Q: The target is the TnpV protein from Streptomycetaceae.

Target sequence: MASITPEPDPAAGHSFTPPTRWPGAVQPPDSPGFEQSAKAWLFDLAPARWQYEDVLHKNPAELARMVRLQLEGDIAAMQTGLRALRDSLMPHKATRGEIGAHPGTADVYAREKAWACAMRDQVKLIEEALIAVCKSSRRQPATGAGIRRRPPLPGPRPMGE

Starting minibinder sequence: NEELERVKRELRAAFERYFKKHGGPDGARDAKLADPDAPEFRRIERLDEARTRLFYLIRRAAA

Predicted complex (target, then binder):
Amino acid sequence: MASITPEPDPAAGHSFTPPTRWPGAVQPPDSPGFEQSAKAWLFDLAPARWQYEDVLHKNPAELARMVRLQLEGDIAAMQTGLRALRDSLMPHKATRGEIGAHPGTADVYAREKAWACAMRDQVKLIEEALIAVCKSSRRQPATGAGIRRRPPLPGPRPMGE
Amino acid sequence: NEELERVKRELRAAFERYFKKHGGPDGARDAKLADPDAPEFRRIERLDEARTRLFYLIRRAAA
Repeated sequence: MASITPEPDPAAGHSFTPPTRWPGAVQPPDSPGFEQSAKAWLFDLAPARWQYEDVLHKNPAELARMVRLQLEGDIAAMQTGLRALRDSLMPHKATRGEIGAHPGTADVYAREKAWACAMRDQVKLIEEALIAVCKSSRRQPATGAGIRRRPPLPGPRPMGE
Repeated sequence: NEELERVKRELRAAFERYFKKHGGPDGARDAKLADPDAPEFRRIERLDEARTRLFYLIRRAAA
């Protein structure tokens, strides 16, 4: 019963999926505050225990990847729950197979999956932007068209940037 | 939404203070293990619980 929200459903029969929205709390990628705002937003989605991982504070793209992978795990878990619920209705058991098979549980799985999908799509946008900012060196081209720049020694740490 | 945003700001500030007191995230992890009942850590836990509850309520309302 989805009469509460008229939001589009990402179904092929509907033929239209709304574009994933940039999260309002995250500044545009060309803003100097982009990485800080992205990191804060990602930590808001993450388990609080991840705040204690210094590597995630220093590597926002890795934080984004971990948040995305957590959400993908949640999606898979909810899908597994939906499949198991459907299978528990099979008559082959003595089955008390209806034990724990409450009809309302399918709605909970579906809502949790839908939320995780929507959030994963937003996190993926942020992850891709963090990777692009890291690679583009968009402020570096002024130092002699950075892509053709001859670093003095490529070594294991070519850029102090 | 305003309440969630306030809780998120307070939680970020609580983590920043905790990290500053203990020399960063690694030091704070050690401090948490050494004294899991410290008032500043308990406040972080309460704020995290509030954030989690408010976030769930908002996503339920959006569904």

A: Every structure and every effect on binding discussed here is predicted by computation, not measured.

Q: What does p.Pro25Val + p.Ala61Ser do for the binder?

A: This mutant performs about the same in silico, so the starting sequence remains the working design. In helix 2, valine rests against the target's Tyr52, Asp54 and His57 as proline does, suggesting that another compact nonpolar side chain can fill that spot. Position 61 has no steady target contact either way. Elsewhere, binder Phe19 reaches the target's His57, while binder Ala28 leaves its Tyr52.

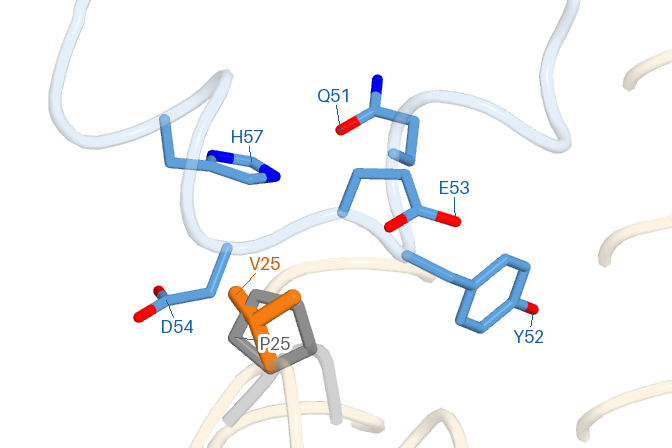
The p.Pro25Val site, with the old side chain gray, the new one orange, and target residues including Tyr52, Asp54 and His57 blue. Dashes in these pictures mark polar contacts in a single prediction; the text goes by what most predictions agree on, which may be fewer bonds.

Q: How does p.Tyr18His + p.Arg60Asn compare?

A: It underperforms in silico and is dropped. Histidine in helix 1 loses the tyrosine's packing against target Tyr52, while asparagine in helix 3 removes a positive charge near target Arg111. Binder Phe19 gains contact with target His57. These mixed changes offer no clear explanation for the decline.

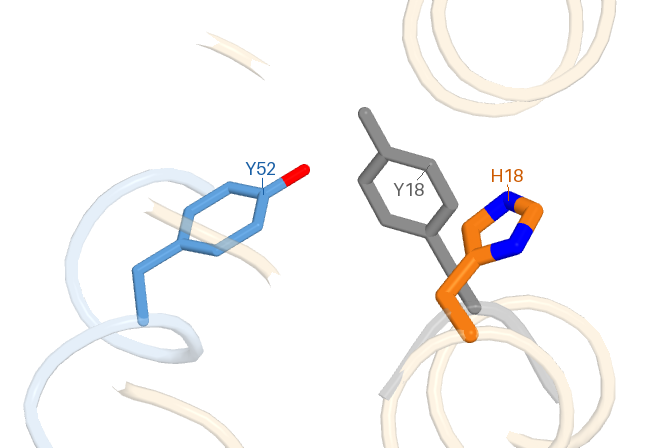
The replacement p.Tyr18His, shown with target Tyr52.

Q: What about p.Arg12Ile + p.Ala28Val?

A: A far weaker binder is expected, and no reliable bound structure emerges. In the working design, Arg12 forms a salt bridge with target Asp44, which isoleucine cannot make. Ala28 lies against target Tyr52, where a branched valine might be crowded. Either replacement could be responsible.

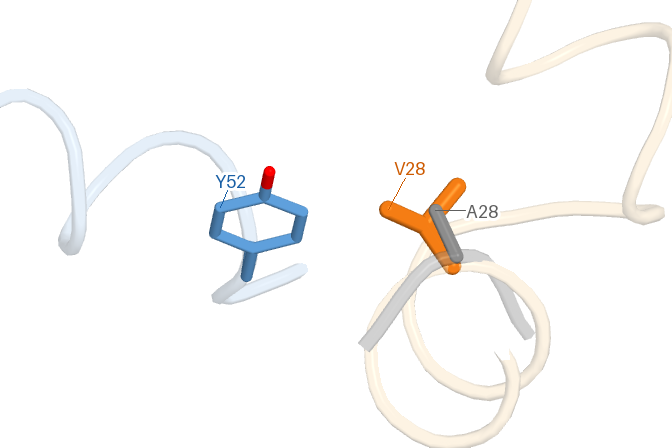
The replacement p.Ala28Val laid onto the earlier design's pose, beside target Tyr52.

Q: And p.Ala28Ser + p.Arg59Lys?

A: This mutant underperforms by a wide margin in silico, with its placement on the target uncertain. Serine adds a polar hydroxyl where alanine meets the ring of target Tyr52. Arg59 in helix 3 pairs with target Glu112 and lies against target Trp115. Lysine keeps the charge but lacks the flat guanidinium group, which may suit that aromatic surface.

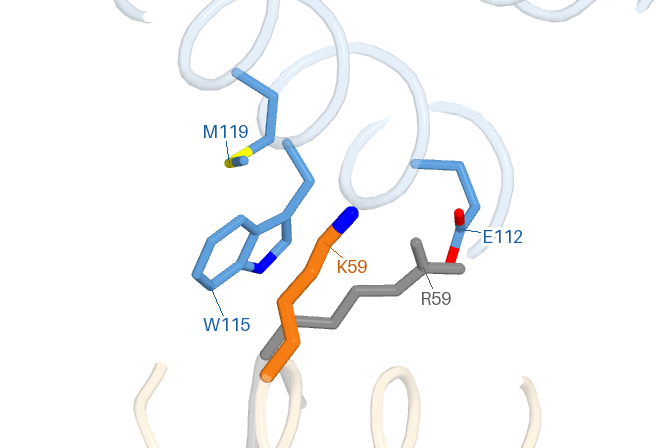
The replacement p.Arg59Lys, with target Glu112, Trp115 and Met119.

Q: What happens with p.Arg12Glu + p.Arg29Val?

A: It is expected to be a much weaker binder. With no dependable pose, only the old contacts offer clues. Glutamate would face target Asp44 with a like charge. Valine cannot reproduce Arg29's side-chain hydrogen bond to the backbone of target Tyr52, or its salt bridge to target Glu53.

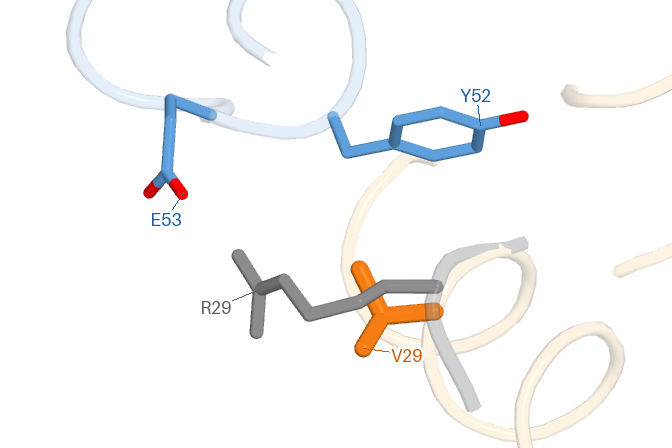
The replacement p.Arg29Val overlaid on the earlier design's pose, with target Tyr52 and Glu53.

Q: How does p.Pro25Trp + p.Arg59Val fare?

A: In silico it underperforms heavily, and the complex cannot be modelled with confidence. Tryptophan may be too bulky for proline's place against target Tyr52, Asp54 and His57. Valine cannot pair with target Glu112 and may be too short to reach target Trp115. The starting sequence stays the working design.

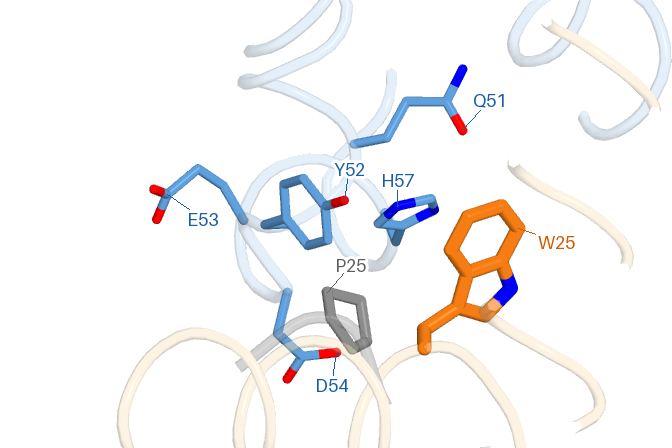
The replacement p.Pro25Trp, near target Tyr52, Asp54 and His57.

Q: What comes of p.Glu16Arg + p.Arg51Lys?

A: This mutant outperforms the starting sequence in silico and becomes the working design. The contacts do not explain why. Arg51 in helix 3 hydrogen-bonds to the backbone of target Asp44 and Ala46, whereas lysine keeps only the Asp44 bond. Position 16 in helix 1 has no steady target contact before or after. Its charge reversal might alter longer-range electrostatics, but its contribution cannot be separated.

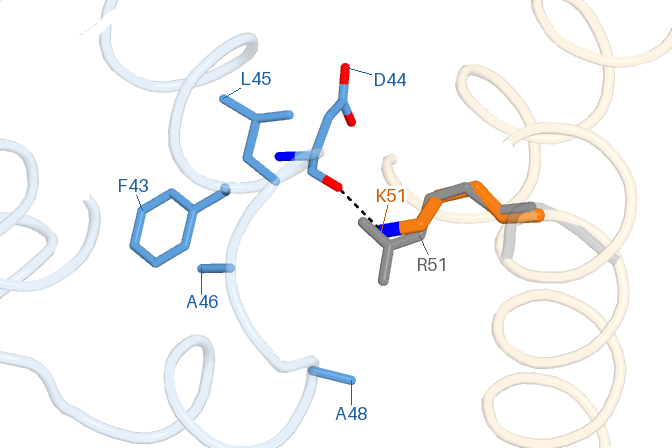
The replacement p.Arg51Lys, with target residues including Phe43, Asp44 and Ala46.

Q: What about p.Phe15Ser + p.Arg60Leu?

A: The mutant is expected to be a far weaker binder than the new working design. Phe15 in helix 1 presses against the target's Gln51 and Tyr52, but serine only grazes that glutamine, plausibly leaving a gap. Leucine removes the like charge beside target Arg111 yet hardly reaches it.

Contacts with target Asp44 shift too: binder Lys8 loses its packing, Arg12 loses its salt bridge, and Lys51 trades its backbone hydrogen bond for a salt bridge. A new bond from binder Asp26 to the backbone of target Asp54 apparently does not compensate.

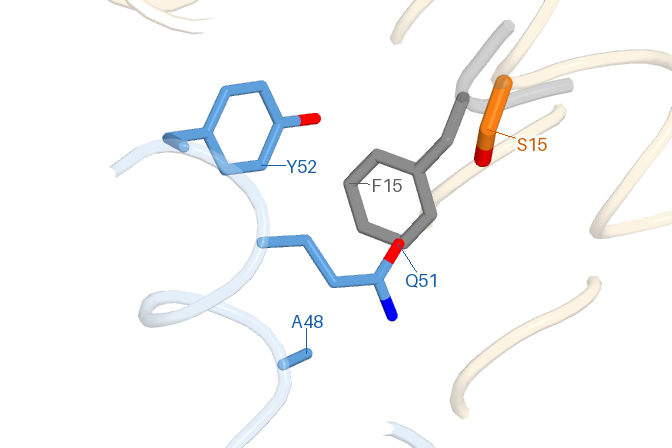
The replacement p.Phe15Ser, with target Ala48, Gln51 and Tyr52.

Q: And p.Lys8Leu + p.Tyr18Gly?

A: A stronger binder is expected, and both helix 1 replacements join the working design. Leucine keeps lysine's packing against target Asp44 without the salt bridge, and glycine gives up contact with target Tyr52. Meanwhile, binder Phe15 gains packing with target Ala48, binder Phe19 meets target His57, and binder Lys51 bonds to the backbone of target Ala46, although binder Phe55 loses target Trp115. The pair may let neighboring side chains settle more favorably.

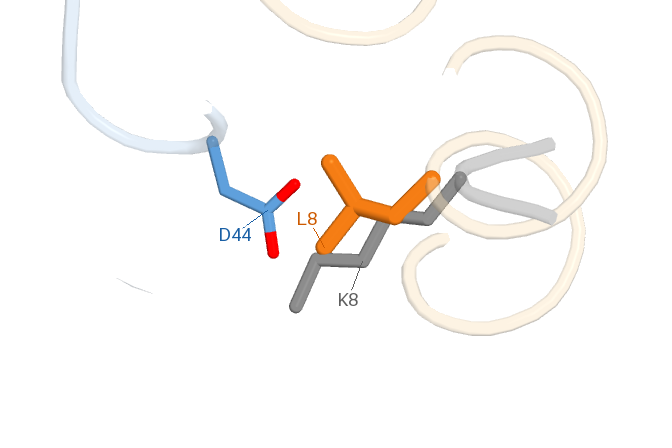
The replacement p.Lys8Leu, beside target Asp44.

Q: How does p.Lys51Arg + p.Arg53Leu compare?

A: It outperforms the working design in silico and takes its place. The restored arginine hydrogen-bonds to the target backbone at Phe43 as well as Asp44 and Ala46, plausibly because guanidinium can span several carbonyls. Binder position 53 has no steady target contact in either form, though leucine could help by stabilizing helix 3, so neither replacement earns sole credit. Binder Arg29 loses its salt bridge to target Glu53, suggesting that pairing is dispensable.

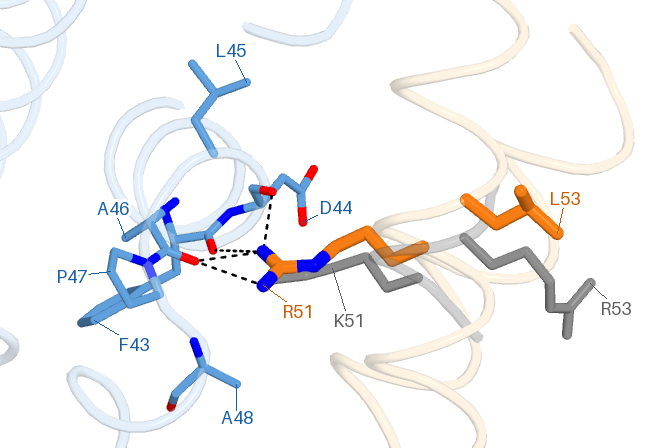
The replacements p.Lys51Arg + p.Arg53Leu, with target residues Phe43 through Ala48.

Q: What does p.Arg12Tyr + p.Ile58Val do?

A: It greatly underperforms in silico and yields no trustworthy pose. Tyrosine cannot supply Arg12's positive charge opposite target Asp44, a plausible cost. Ile58 in helix 3 makes no steady target contact, but shortening it could disturb the binder's own packing.

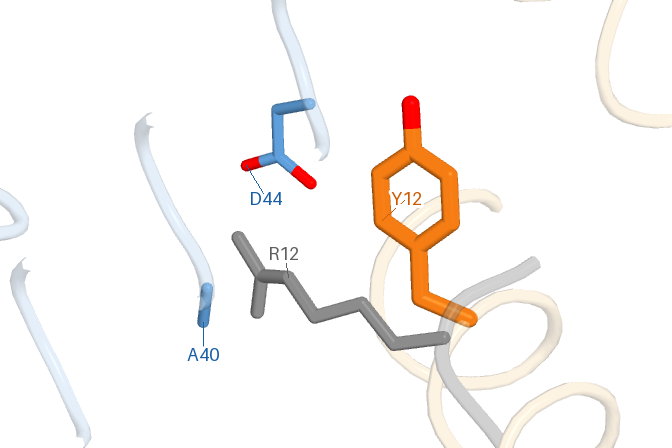
The replacement p.Arg12Tyr laid onto the earlier design's pose, with target Ala40 and Asp44.

Q: What happens with p.Phe15Glu + p.Pro25Asn?

A: The expectation is a much weaker binder, whose position on the target is unresolved. Glutamate puts a charge where Phe15 covers target Ala48, Gln51 and Tyr52. Asparagine puts a polar amide where Pro25 meets target Tyr52, Asp54 and His57. Both may erode nonpolar packing around that tyrosine.

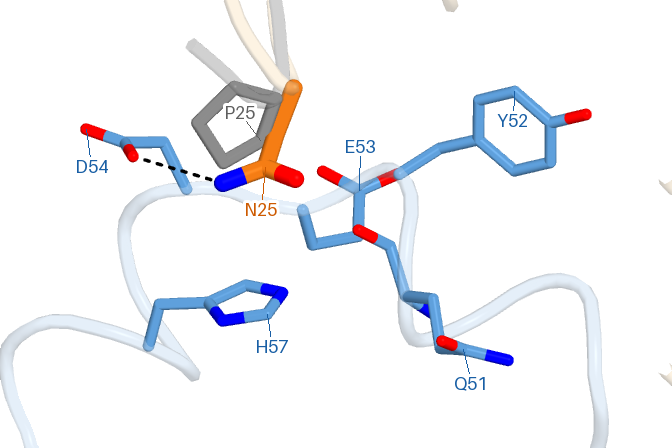
The replacement p.Pro25Asn, near target Tyr52, Asp54 and His57.

Q: How about p.Pro25Ile + p.Arg59Leu?

A: This one is expected to be a weaker binder. Isoleucine retains proline's partners, and binder Asp26 no longer sits close to the like charge of target Asp54. Leucine touches target Trp115 and Arg111 but forfeits the salt bridge to target Glu112. Nonpolar contact may be a poor substitute for that charge pair, although the bulkier isoleucine could also contribute.

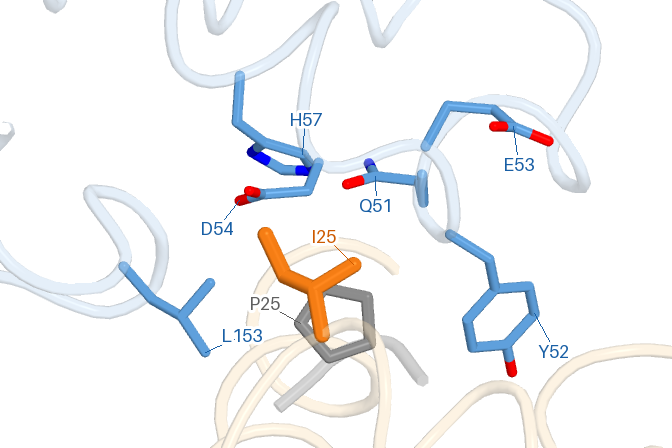
The replacement p.Pro25Ile, with target residues including Tyr52, Asp54 and His57.

Q: And p.Arg12Tyr + p.Arg29Tyr?

A: It underperforms severely in silico, with no convincing bound arrangement. Losing Arg12 removes the charge partner of target Asp44. At binder position 29, a rigid ring may be unable to lie against target Tyr52 while bonding to its backbone, as the flexible arginine does.

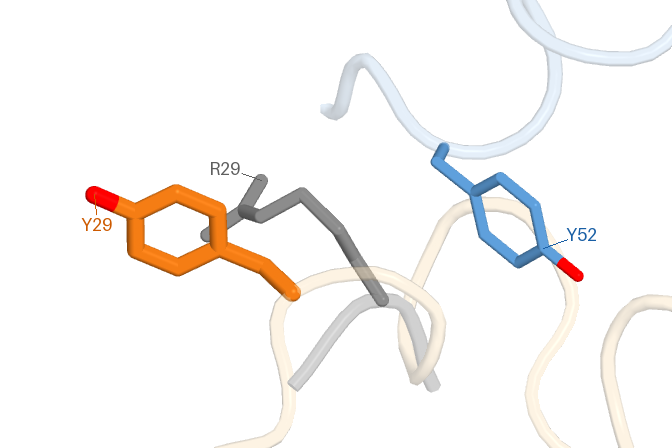
The replacement p.Arg29Tyr overlaid on the earlier design's pose, beside target Tyr52.

Q: How does p.Phe15Ile + p.Phe41Pro fare?

A: A far weaker binder is expected, and its contacts cannot be reliably assigned. Isoleucine is nonpolar but may not cover target Ala48, Gln51 and Tyr52 as the flat Phe15 ring does. Binder Phe41 only brushes target Tyr52, yet proline there could distort helix 3, so this does not prove that position 15 needs a ring.

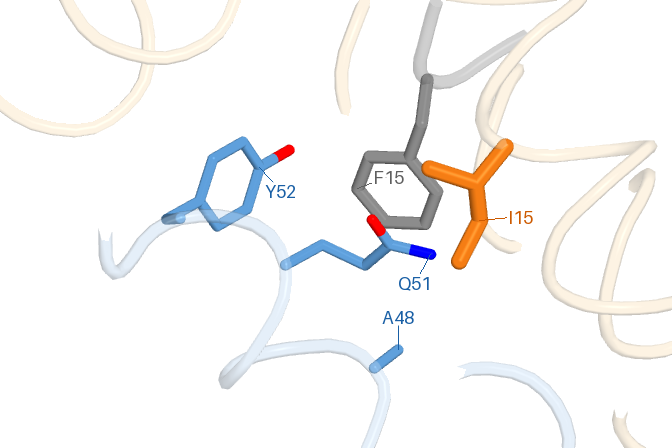
The replacement p.Phe15Ile laid onto the earlier design's pose, with target Ala48, Gln51 and Tyr52.

Q: What comes of p.Phe19Tyr + p.Pro25Tyr?

A: The mutant underperforms in silico. Phe19 in helix 1 lies against target Gln51 and His57, whereas tyrosine holds no steady contact, perhaps because its hydroxyl fits poorly. Tyr25 keeps the target's Tyr52 and His57 but loses Asp54, whose closeness to binder Asp26 also disappears. Farther away, binder Arg51 loses its bond to target Phe43 and binder Arg60 its packing with target Arg111, suggesting a broader shift.

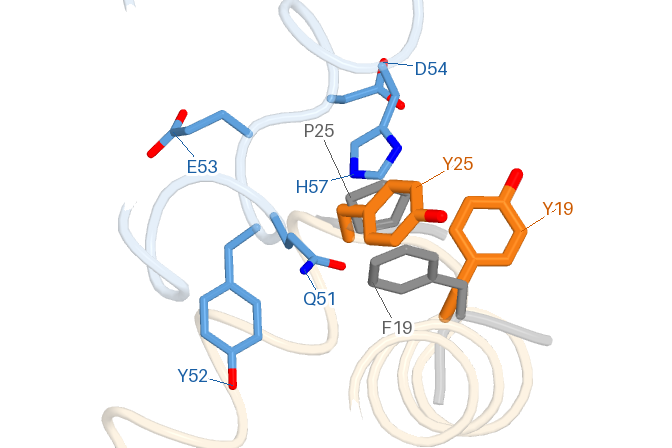
The replacements p.Phe19Tyr + p.Pro25Tyr, near target Gln51, Tyr52, Asp54 and His57.

Q: What about p.Leu8Gln + p.Phe55Trp?

A: It is expected to be a weaker binder, so the working design stands. Glutamine still touches target Asp44, and tryptophan in helix 3 keeps phenylalanine's contacts with target Leu45 and Trp115. However, binder Arg51 loses its hydrogen bond to the backbone of target Phe43. The larger ring or the more polar glutamine may unsettle that region.

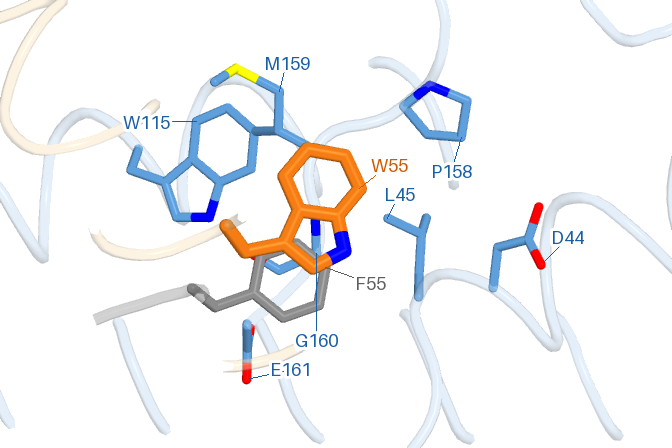
The replacement p.Phe55Trp, with target residues including Asp44, Leu45 and Trp115.

Q: Which design is best overall?

A: The current working design, which far outperforms the start in silico and has a confidently predicted interface. It carries p.Lys8Leu + p.Glu16Arg + p.Tyr18Gly + p.Arg53Leu, with position 51 back to arginine.

Final sequence: NEELERVLRELRAAFRRGFKKHGGPDGARDAKLADPDAPEFRRIERLDEARTLLFYLIRRAAA

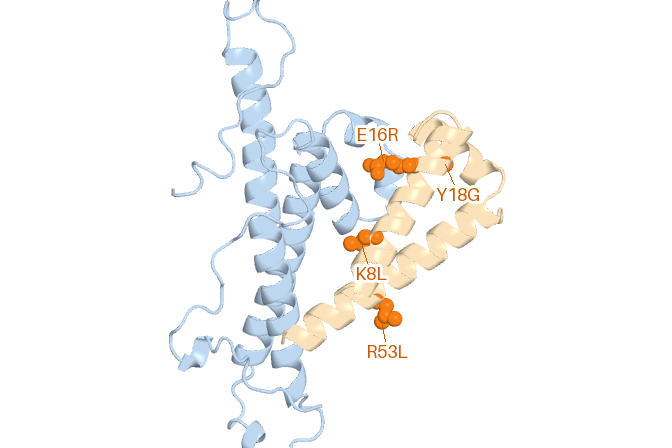
The whole final complex, with the target pale blue, the binder pale orange, and side chains that differ from the start as orange spheres.

Q: What does this target want from a binder?

A: The predictions favor close packing around the target's Gln51, Tyr52 and His57, supplied by binder Phe15 and Phe19, a compact proline or valine at 25, and a small Ala28. They also favor binder arginines with specific partners: Arg12 for the charge of target Asp44, Arg29 for the backbone of target Tyr52, Arg51 for the backbone of target Phe43, Asp44 and Ala46, and Arg59 for target Glu112 and Trp115. Binder Leu8 and Phe55 add nonpolar contact with target Asp44 and with target Leu45 and Trp115, respectively. A salt bridge from binder position 8 and a ring at 18 appear unnecessary.

Because the replacements come in pairs, each preference is an inference. Within that limit, the predictions favor binders that avoid polar side chains at 15, bulky rings at 25, enlargement of 19, 28 or 55, proline at 41, and loss of the arginines at 12, 29 and 59.